# Substitutions in a nanobody against a bromodomain protein

The target is the Bromo domain-containing protein from Cafeteria roenbergensis.

Target sequence: MVACEGCGMWVHAGADGFSEADVRDLSEGRHRHCGGVYLCPTCRSTLMARLLSFMIHENRSGIFAAPVTDEVAPGYSEVVGRPMDLFTMSRRLAHGVYSGTGGPQRFRVDAEQIAINALAYNSRGDKTWKEARRFLLALSRATDAVFPFTHNGAFAAKIAAALAQP

Starting nanobody, numbered sequentially: QVQLQESGGGLVQAGGSLRLSCAGSGRTDIIDLMAWFRQAPGKEREFVSSIDFDIDLTVYRDSVKGRFTIARDNAANAVYLQMNSLKPEDTAVYYCAAYEDDRQKYYWGQGTQVTVSS

Co-folded model of the target and the binder:
């Protein structure tokens, strides 16, 4: 049995895919996905849905709302290898792509990918580039607050470069 | 293969209203998202609004929030854009788009002109 830090409910560890080693790692604060903070499937899903709503709100010009292809943005596929957008993330959340204790990290990777793609495709300093930078900052702060055990390791260097002054 | 036809464009004075329609035909069962884009002369095509067919989530660009409403009619296989309080900066060709997630493919209509005179 492990206690959810979000709702206080006790969850059978096996029901959320925890082995005995996983429970031990959690109790010692070193679980690879959770550290020392367990969130049950319901709390993880609810918090990711709230983050997605927050990101939709922060997407003021609508540039991240739907998939970007070469039809919409000429030459896009030559610059961006892994397209991502808020519609795709909505579907991934609904279809269980972000399930399990590693789900919040996969969610964060996809969310950061949206901003990283826009920073790569648009010229530094352009309106869309600046919107992508503001979106990335807001997203990073919100994700750190909701899922402090996640990290931007996959994009850490790209994020630092994008946020640096010219 | 999905075919889209826009209608309802035209000339209107500032402050007026128009209702755009987008009727789909063909393999419309594969469509996961419908959206409106617009393109003004000399500018790039920009997102206006979308509706997710699975969860009924609607999204709007900020400049049209509160003025434009996207809605779906599942029985008519159509999507509508109600545009109220129109401004001269809303002048553009409006394109309906349908997105098939499995193939990551957009299907586009031919566009309908909206002209807002001051």
């Amino acid at each position: 049995m492990v206690a959810c830090e979000g709702c206080g409910m006790w969850v059978h560890a096996g029901a959320d895919g925890f082995s005995e080693a996983d429970v031990r790692d959690l109790s010692e604060g070193r679980h690879r996905h959770c550290g020392g903070v367990y969130l049950c499937p319901t709390c993880r899903s609810t918090l990711m849905a709230r983050l997605l709503s927050f990101m939709i709100h922060e997407n003021r010009s609508g540039i991240f709302a739907a998939p970007v292809t070469d039809e919409v943005a000429p030459g896009y596929s030559e610059v961006v290898g892994r397209p991502m957008d808020l519609f795709t993330m909505s579907r991934r959340l609904a279809h269980g792509v972000y399930s399990g204790t590693g789900g919040p990290q996969r969610f964060r990777v996809d969310a950061e990918q949206i901003a990283i793609n826009a920073l790569a495709y648009n010229s530094r300093g352009d309106k869309t580039w600046k919107e992508a930078r503001r979106f990335l900052l807001a997203l990073s702060r919100a994700t750190d607050a909701v899922f402090p055990f996640t990290h931007n390791g996959a994009f850490a260097a790209k994020i630092a470069a994008a946020l640096a002054q010219p | 293969q999905v075919q889209l036809q826009e209608s309802g464009g035209g000339l209107v004075q500032a402050g007026g209203s128009l209702r755009l329609s987008c009727a789909g035909s063909g393999r419309t069962d594969i469509i996961d998202l419908m959206a409106w884009f617009r393109q003004a002369p000399g500018k790039e095509r920009e997102f206006v609004s979308s509706i997710d067919f699975d969860i009924d989530l609607t999204v709007y660009r900020d400049s049209v929030k509160g003025r434009f409403t996207i809605a779906r009619d599942n029985a008519a296989n159509a999507v509508y854009l109600q545009m109220n309080s129109l401004k001269p900066e809303d002048t553009a060709v409006y394109y309906c788009a349908a997105y098939e997630d499995d193939r990551q493919k957009y299907y586009w209509g031919q566009g309908t002109q909206v002209t807002v005179s001051s």

All structures and outcomes here come from computation, not from measurement.

## 1. Leu57Tyr

Leu57Tyr, in the binder's CDR2, weakens the modelled interaction relative to the starting design. Either side chain rests against target Ile56, and binder Asp54 gains a salt bridge to target Arg91, so the contacts do not explain the decline.

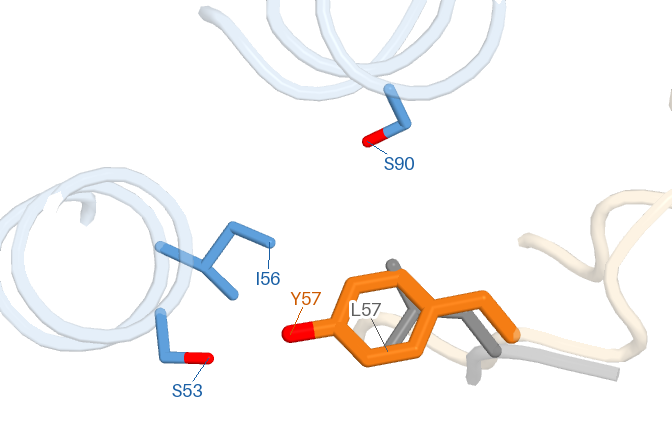
Leu57Tyr, with the old side chain gray, the new one orange, and target Ser53, Ile56 and Ser90 blue. These views use one predicted model apiece and draw its polar contacts as dashes; the text follows the consensus of the predictions, so the two can differ.

## 2. Leu33Phe and Tyr99Phe

With Leu33Phe in CDR1 and Tyr99Phe in CDR3, the variant is predicted to bind worse. Residue 33 shifts from target Ala66 to Pro67 while keeping target Phe87, which residue 99 loses. Binder Leu57 and Val59 also leave target Ile56, suggesting that the pair disturbs packing more widely.

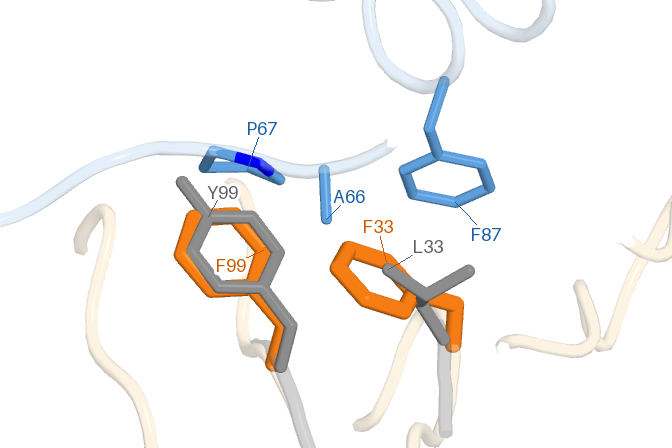
Leu33Phe and Tyr99Phe beside target Ala66, Pro67 and Phe87.

## 3. Asp32Leu and Tyr99Leu

The predicted effect of Asp32Leu in CDR1 with Tyr99Leu is strongly negative. The variant cannot be placed reliably on the target. Removing Asp32's salt bridge to target Arg91, or Tyr99's ring from target Pro67 and Phe87, could each contribute.

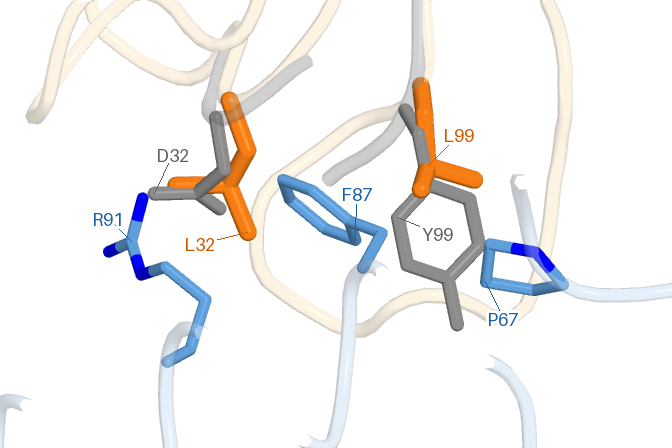
Asp32Leu and Tyr99Leu with target Pro67, Phe87 and Arg91.

## 4. Phe53Trp and Gln104Lys

Phe53Trp in CDR2 and Gln104Lys in CDR3 strengthen the modelled interaction, and this variant becomes the running best. Trp53 grazes target Arg91, whereas Phe53 has no consistent partner. Residue 104 stays at the fringe of target Thr69, and binder Asp32 loses its packing against target Arg91. These small shifts neither explain the gain nor single out one substitution.

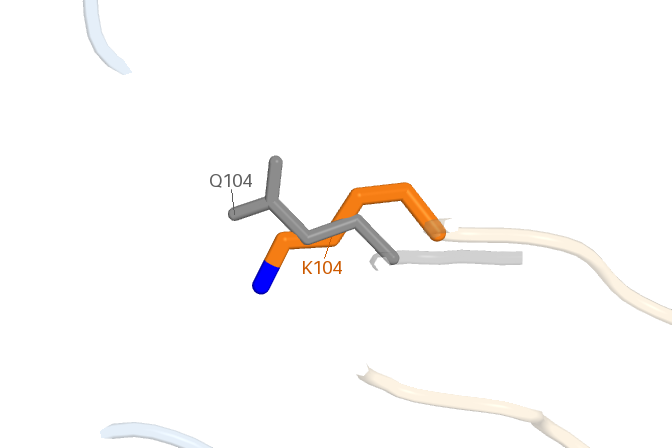
Gln104Lys, with no target residue near enough to draw.

## 5. Lys104Tyr

Lys104Tyr is predicted to bind worse than the new running best. Where lysine only brushes target Thr69, tyrosine lies against target Pro67 and Pro83 and hydrogen-bonds to the Val68 backbone. Further contacts form elsewhere, but binder Leu57 loses target Ile56. Accommodating the ring may compromise the fit across the site.

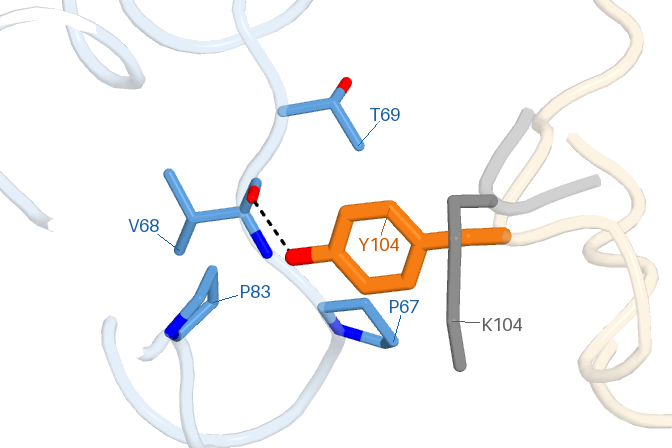
Lys104Tyr among target Pro67, Val68, Thr69 and Pro83.

## 6. Val59Phe and Tyr99Phe

The modelled interaction gets weaker with Val59Phe in CDR2 and Tyr99Phe. Phe59 adds target Leu86 and Phe87 to valine's partners, Ile56 and Ala65. Phe99 keeps tyrosine's contacts, but binder Tyr106 loses its packing against target Pro67. Both variants containing Tyr99Phe fare worse, although neither isolates the missing hydroxyl.

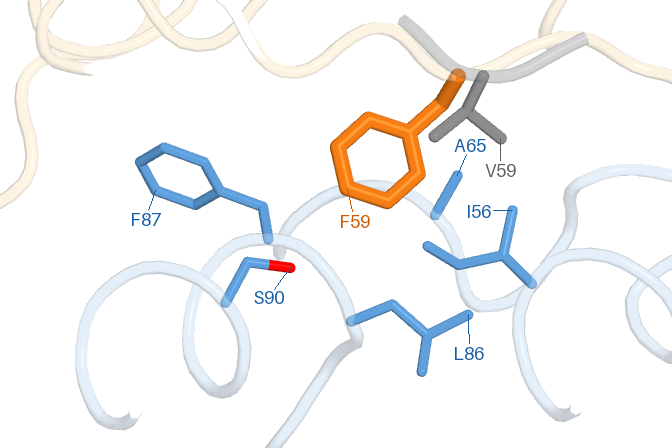
Val59Phe with target Ile56, Ala65, Leu86, Phe87 and Ser90.

## 7. Lys105Leu and Tyr106Gln

Together, Lys105Leu and Tyr106Gln in CDR3 are predicted to bind far worse, and no dependable bound arrangement emerges. In the running best, Lys105 forms a salt bridge with target Glu71, while Tyr106 covers target Pro67, Thr69 and Val72 and hydrogen-bonds to the Pro67 backbone. Losing both the charge and the ring plausibly unseats this loop.

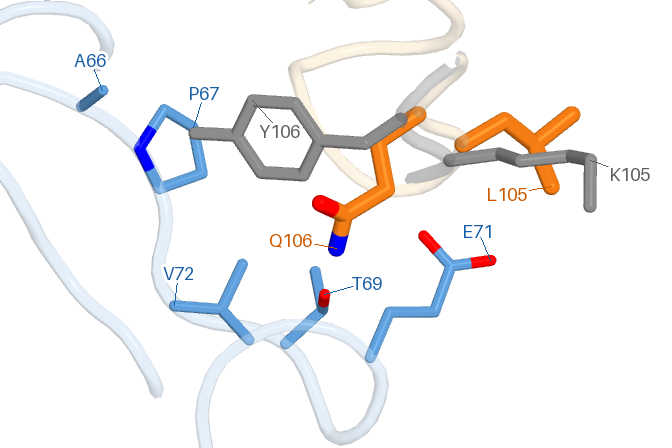
Lys105Leu and Tyr106Gln, laid onto the earlier design's pose, with target Ala66, Pro67, Thr69, Glu71 and Val72.

## 8. Asp52Phe

Asp52Phe in CDR2 has a large negative predicted effect. Phenylalanine keeps target Phe87 and reaches Ser90 but gives up aspartate's salt bridge to target Arg91. Binder Asp32 also loses its backbone hydrogen bond to that arginine. A new bridge from binder Asp101 apparently fails to compensate, suggesting that the placement of the negative charge matters.

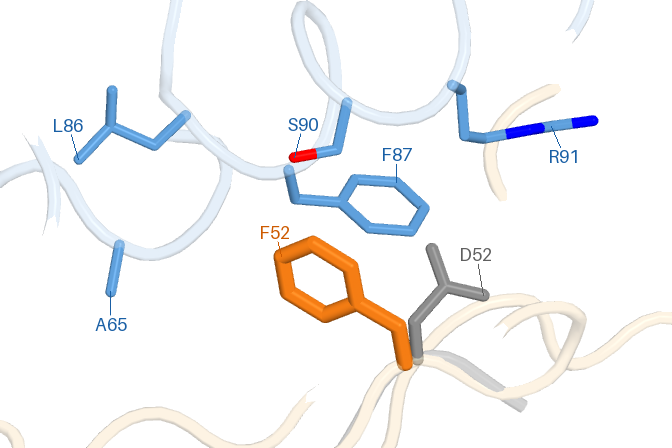
Asp52Phe beside target Ala65, Leu86, Phe87, Ser90 and Arg91.

## 9. Leu57Val and Lys104Leu

Leu57Val with Lys104Leu makes the modelled interaction much weaker. The shorter valine scarcely reaches target Ile56, which Leu57 sits against, and residue 104 still only skims target Thr69. Reduced packing, the loss of lysine's charge, or both may be responsible.

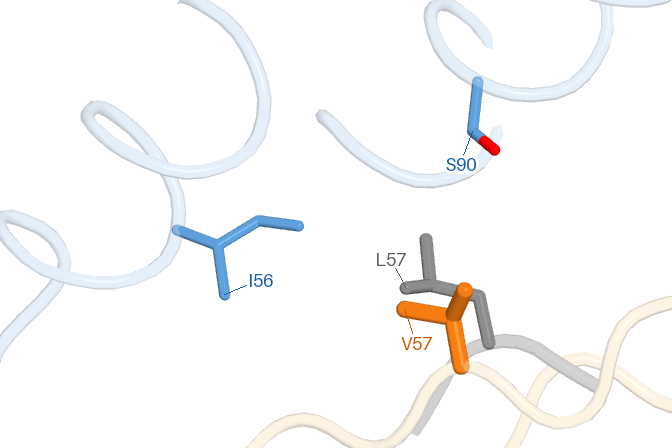
Leu57Val near target Ile56 and Ser90.

## 10. Leu33Ile and Asp54Glu

The variant carrying Leu33Ile and the CDR2 substitution Asp54Glu is predicted to bind far worse. Ile33 retains target Ala66 and Phe87, while Glu54 adds a salt bridge to target Arg91 and a hydrogen bond to His95. Binder Tyr106, however, stops packing against target Pro67. Isoleucine's branching near the backbone may fit poorly, but the two substitutions are not separated here.

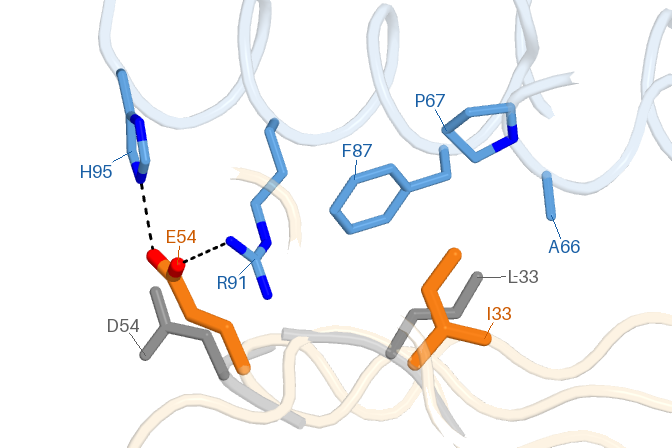
Leu33Ile and Asp54Glu with target Ala66, Pro67, Phe87, Arg91 and His95.

## 11. Ser50Glu

For Ser50Glu in CDR2, the predicted effect is strongly negative, and the binder's position becomes uncertain. Serine makes only marginal contact with target Ala65. A longer, charged side chain probably lacks both room and a charge partner beside this nonpolar surface.

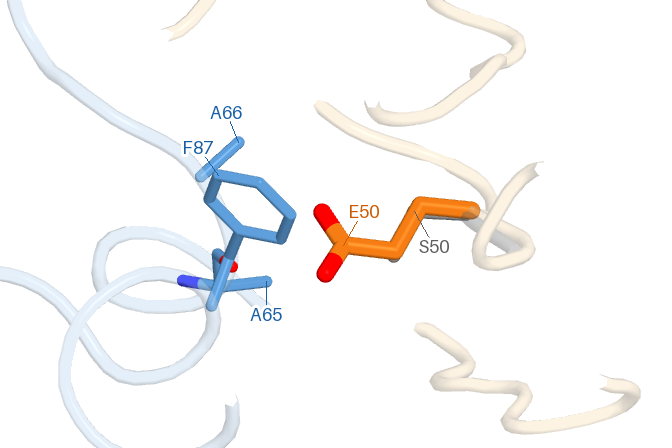
Ser50Glu, superimposed on the earlier design's pose, with target Ala65, Ala66 and Phe87.

## 12. Leu57Ile and Tyr106Phe

Combining Leu57Ile and Tyr106Phe weakens the modelled interaction. Residue 57 goes from packing against target Ile56 to merely brushing it and Ser90. Phe106 still meets target Pro67 but loses Thr69, Val72 and the hydrogen bonds to Pro67 and Glu71. The tyrosine hydroxyl may help position the ring, though either substitution could account for the decline.

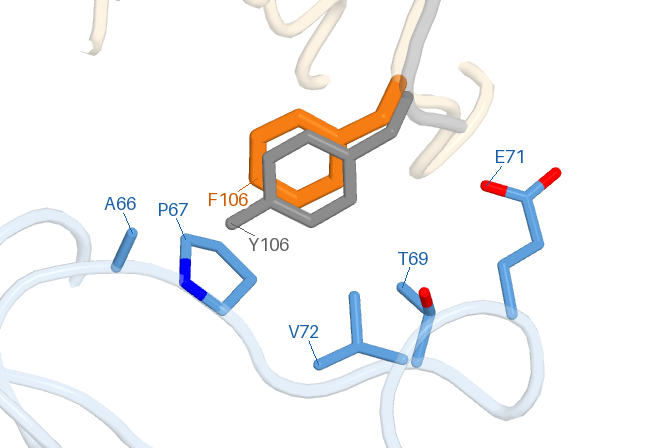
Tyr106Phe beside target Ala66, Pro67, Thr69, Glu71 and Val72.

## 13. Asp52Val and Asp54Tyr

With Asp52Val and Asp54Tyr, predicted binding is far worse. Val52 keeps target Phe87 but loses the Arg91 salt bridge, and Tyr54 leaves that arginine without finding a stable partner. As in variant 8, binder Asp32 loses its backbone hydrogen bond and binder Asp101 pairs with the arginine, again suggesting that the CDR2 charge is hard to replace.

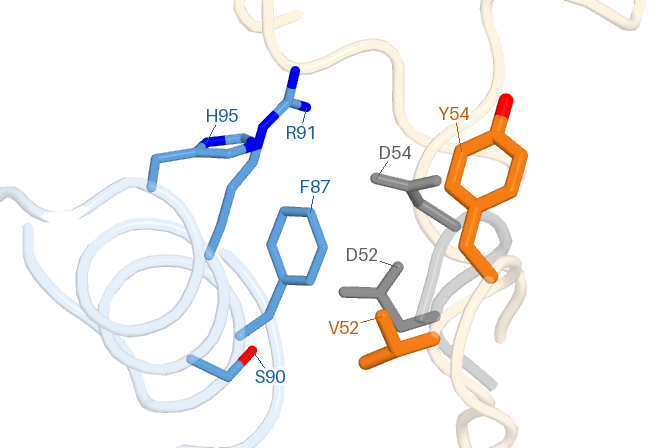
Asp52Val and Asp54Tyr with target Phe87, Ser90, Arg91 and His95.

## 14. Ile55Leu

Ile55Leu in CDR2 has a positive predicted effect and joins the running best. Isoleucine only grazes target Ser90 and Ala94, whereas leucine settles against both and against Arg91. Since the two side chains are isomers, the gain likely reflects shape: branching farther from the backbone seems to suit this helix face.

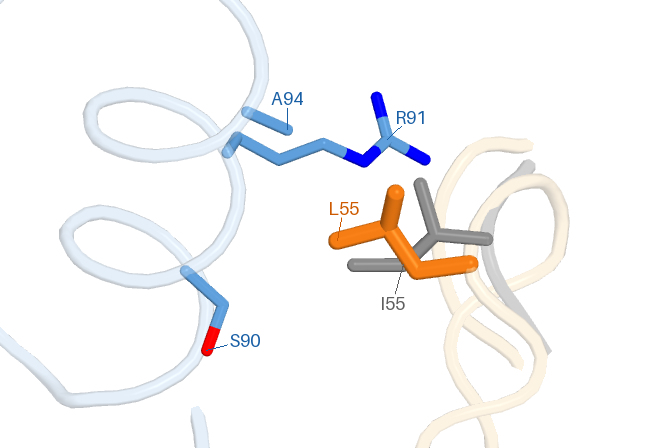
Ile55Leu beside target Ser90, Arg91 and Ala94.

## 15. Trp53Leu and Asp54Glu

The modelled interaction gets stronger with Trp53Leu and Asp54Glu, and both are carried forward. Residue 53 remains at the edge of target Arg91. Asp54 already bridges to that arginine in the running best, and the longer glutamate keeps the bridge while adding packing and a hydrogen bond with target His95. That reach is a plausible but unisolated cause. It also casts suspicion on Leu33Ile in variant 10, although the backgrounds differ.

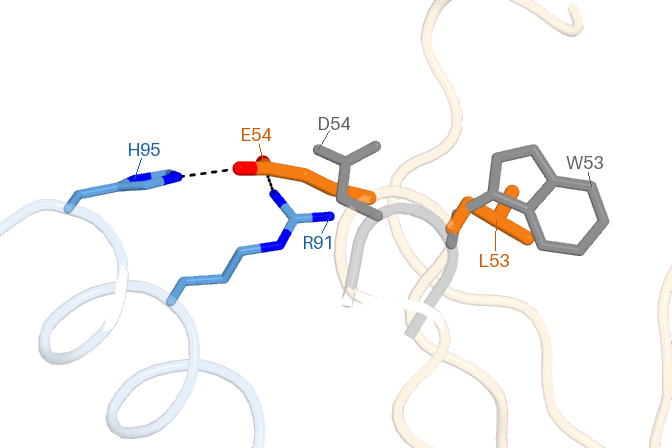
Trp53Leu and Asp54Glu with target Arg91 and His95.

## 16. Val59Ile

Val59Ile leaves predicted binding essentially unchanged, so the running best keeps valine. Isoleucine retains target Ile56 and adds Ala65, and binder Asp101 reaches target Phe87, without evident benefit.

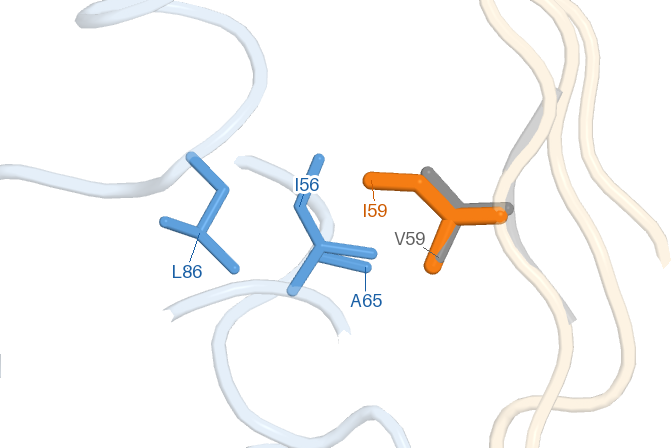
Val59Ile near target Ile56, Ala65 and Leu86.

## The resulting design

The overall best is variant 15: QVQLQESGGGLVQAGGSLRLSCAGSGRTDIIDLMAWFRQAPGKEREFVSSIDLELDLTVYRDSVKGRFTIARDNAANAVYLQMNSLKPEDTAVYYCAAYEDDRKKYYWGQGTQVTVSS

It carries Phe53Leu, Asp54Glu, Ile55Leu and Gln104Lys relative to the start and is predicted to bind far better, with a confidently modelled interface.

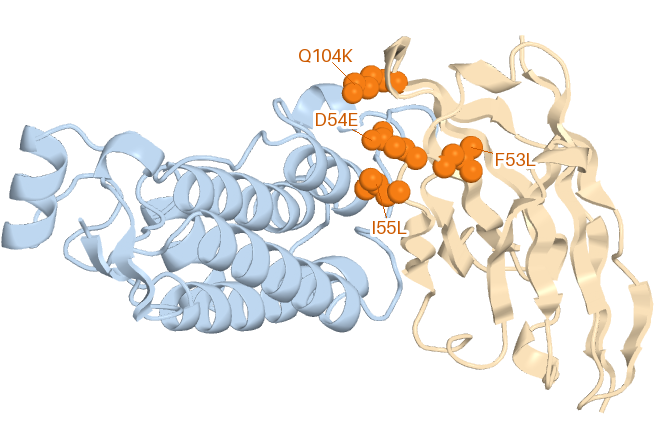
The final complex, with the target pale blue, the binder pale orange and side chains differing from the start as orange spheres.

## What the target wants from a binder

The predictions favor acidic side chains at binder positions 32, 52 and 54 around target Arg91, with Glu54 also reaching target His95. Along the same helix, they prefer leucine to isoleucine at binder position 55. Binder Leu33 and Tyr99 supply nonpolar surface against target Phe87, while binder Tyr106 and Lys105 hold the target's Pro67 to Val72 loop through packing, hydrogen bonds and a salt bridge. Framework residues Phe47, Arg61 and Asp62 meet the target's Arg60 to Ala65 stretch but remain untested.

The predictions disfavor hydrophobic replacements for binder Asp52, glutamate at position 50, and tyrosine at 57 or 104. Every variant altering binder Leu33, Tyr99 or Tyr106 also fares worse, though always with a second substitution present. Extra bulk and extra contacts are poor guides here: the predictions favor modest adjustments of shape and reach that preserve the acidic cluster.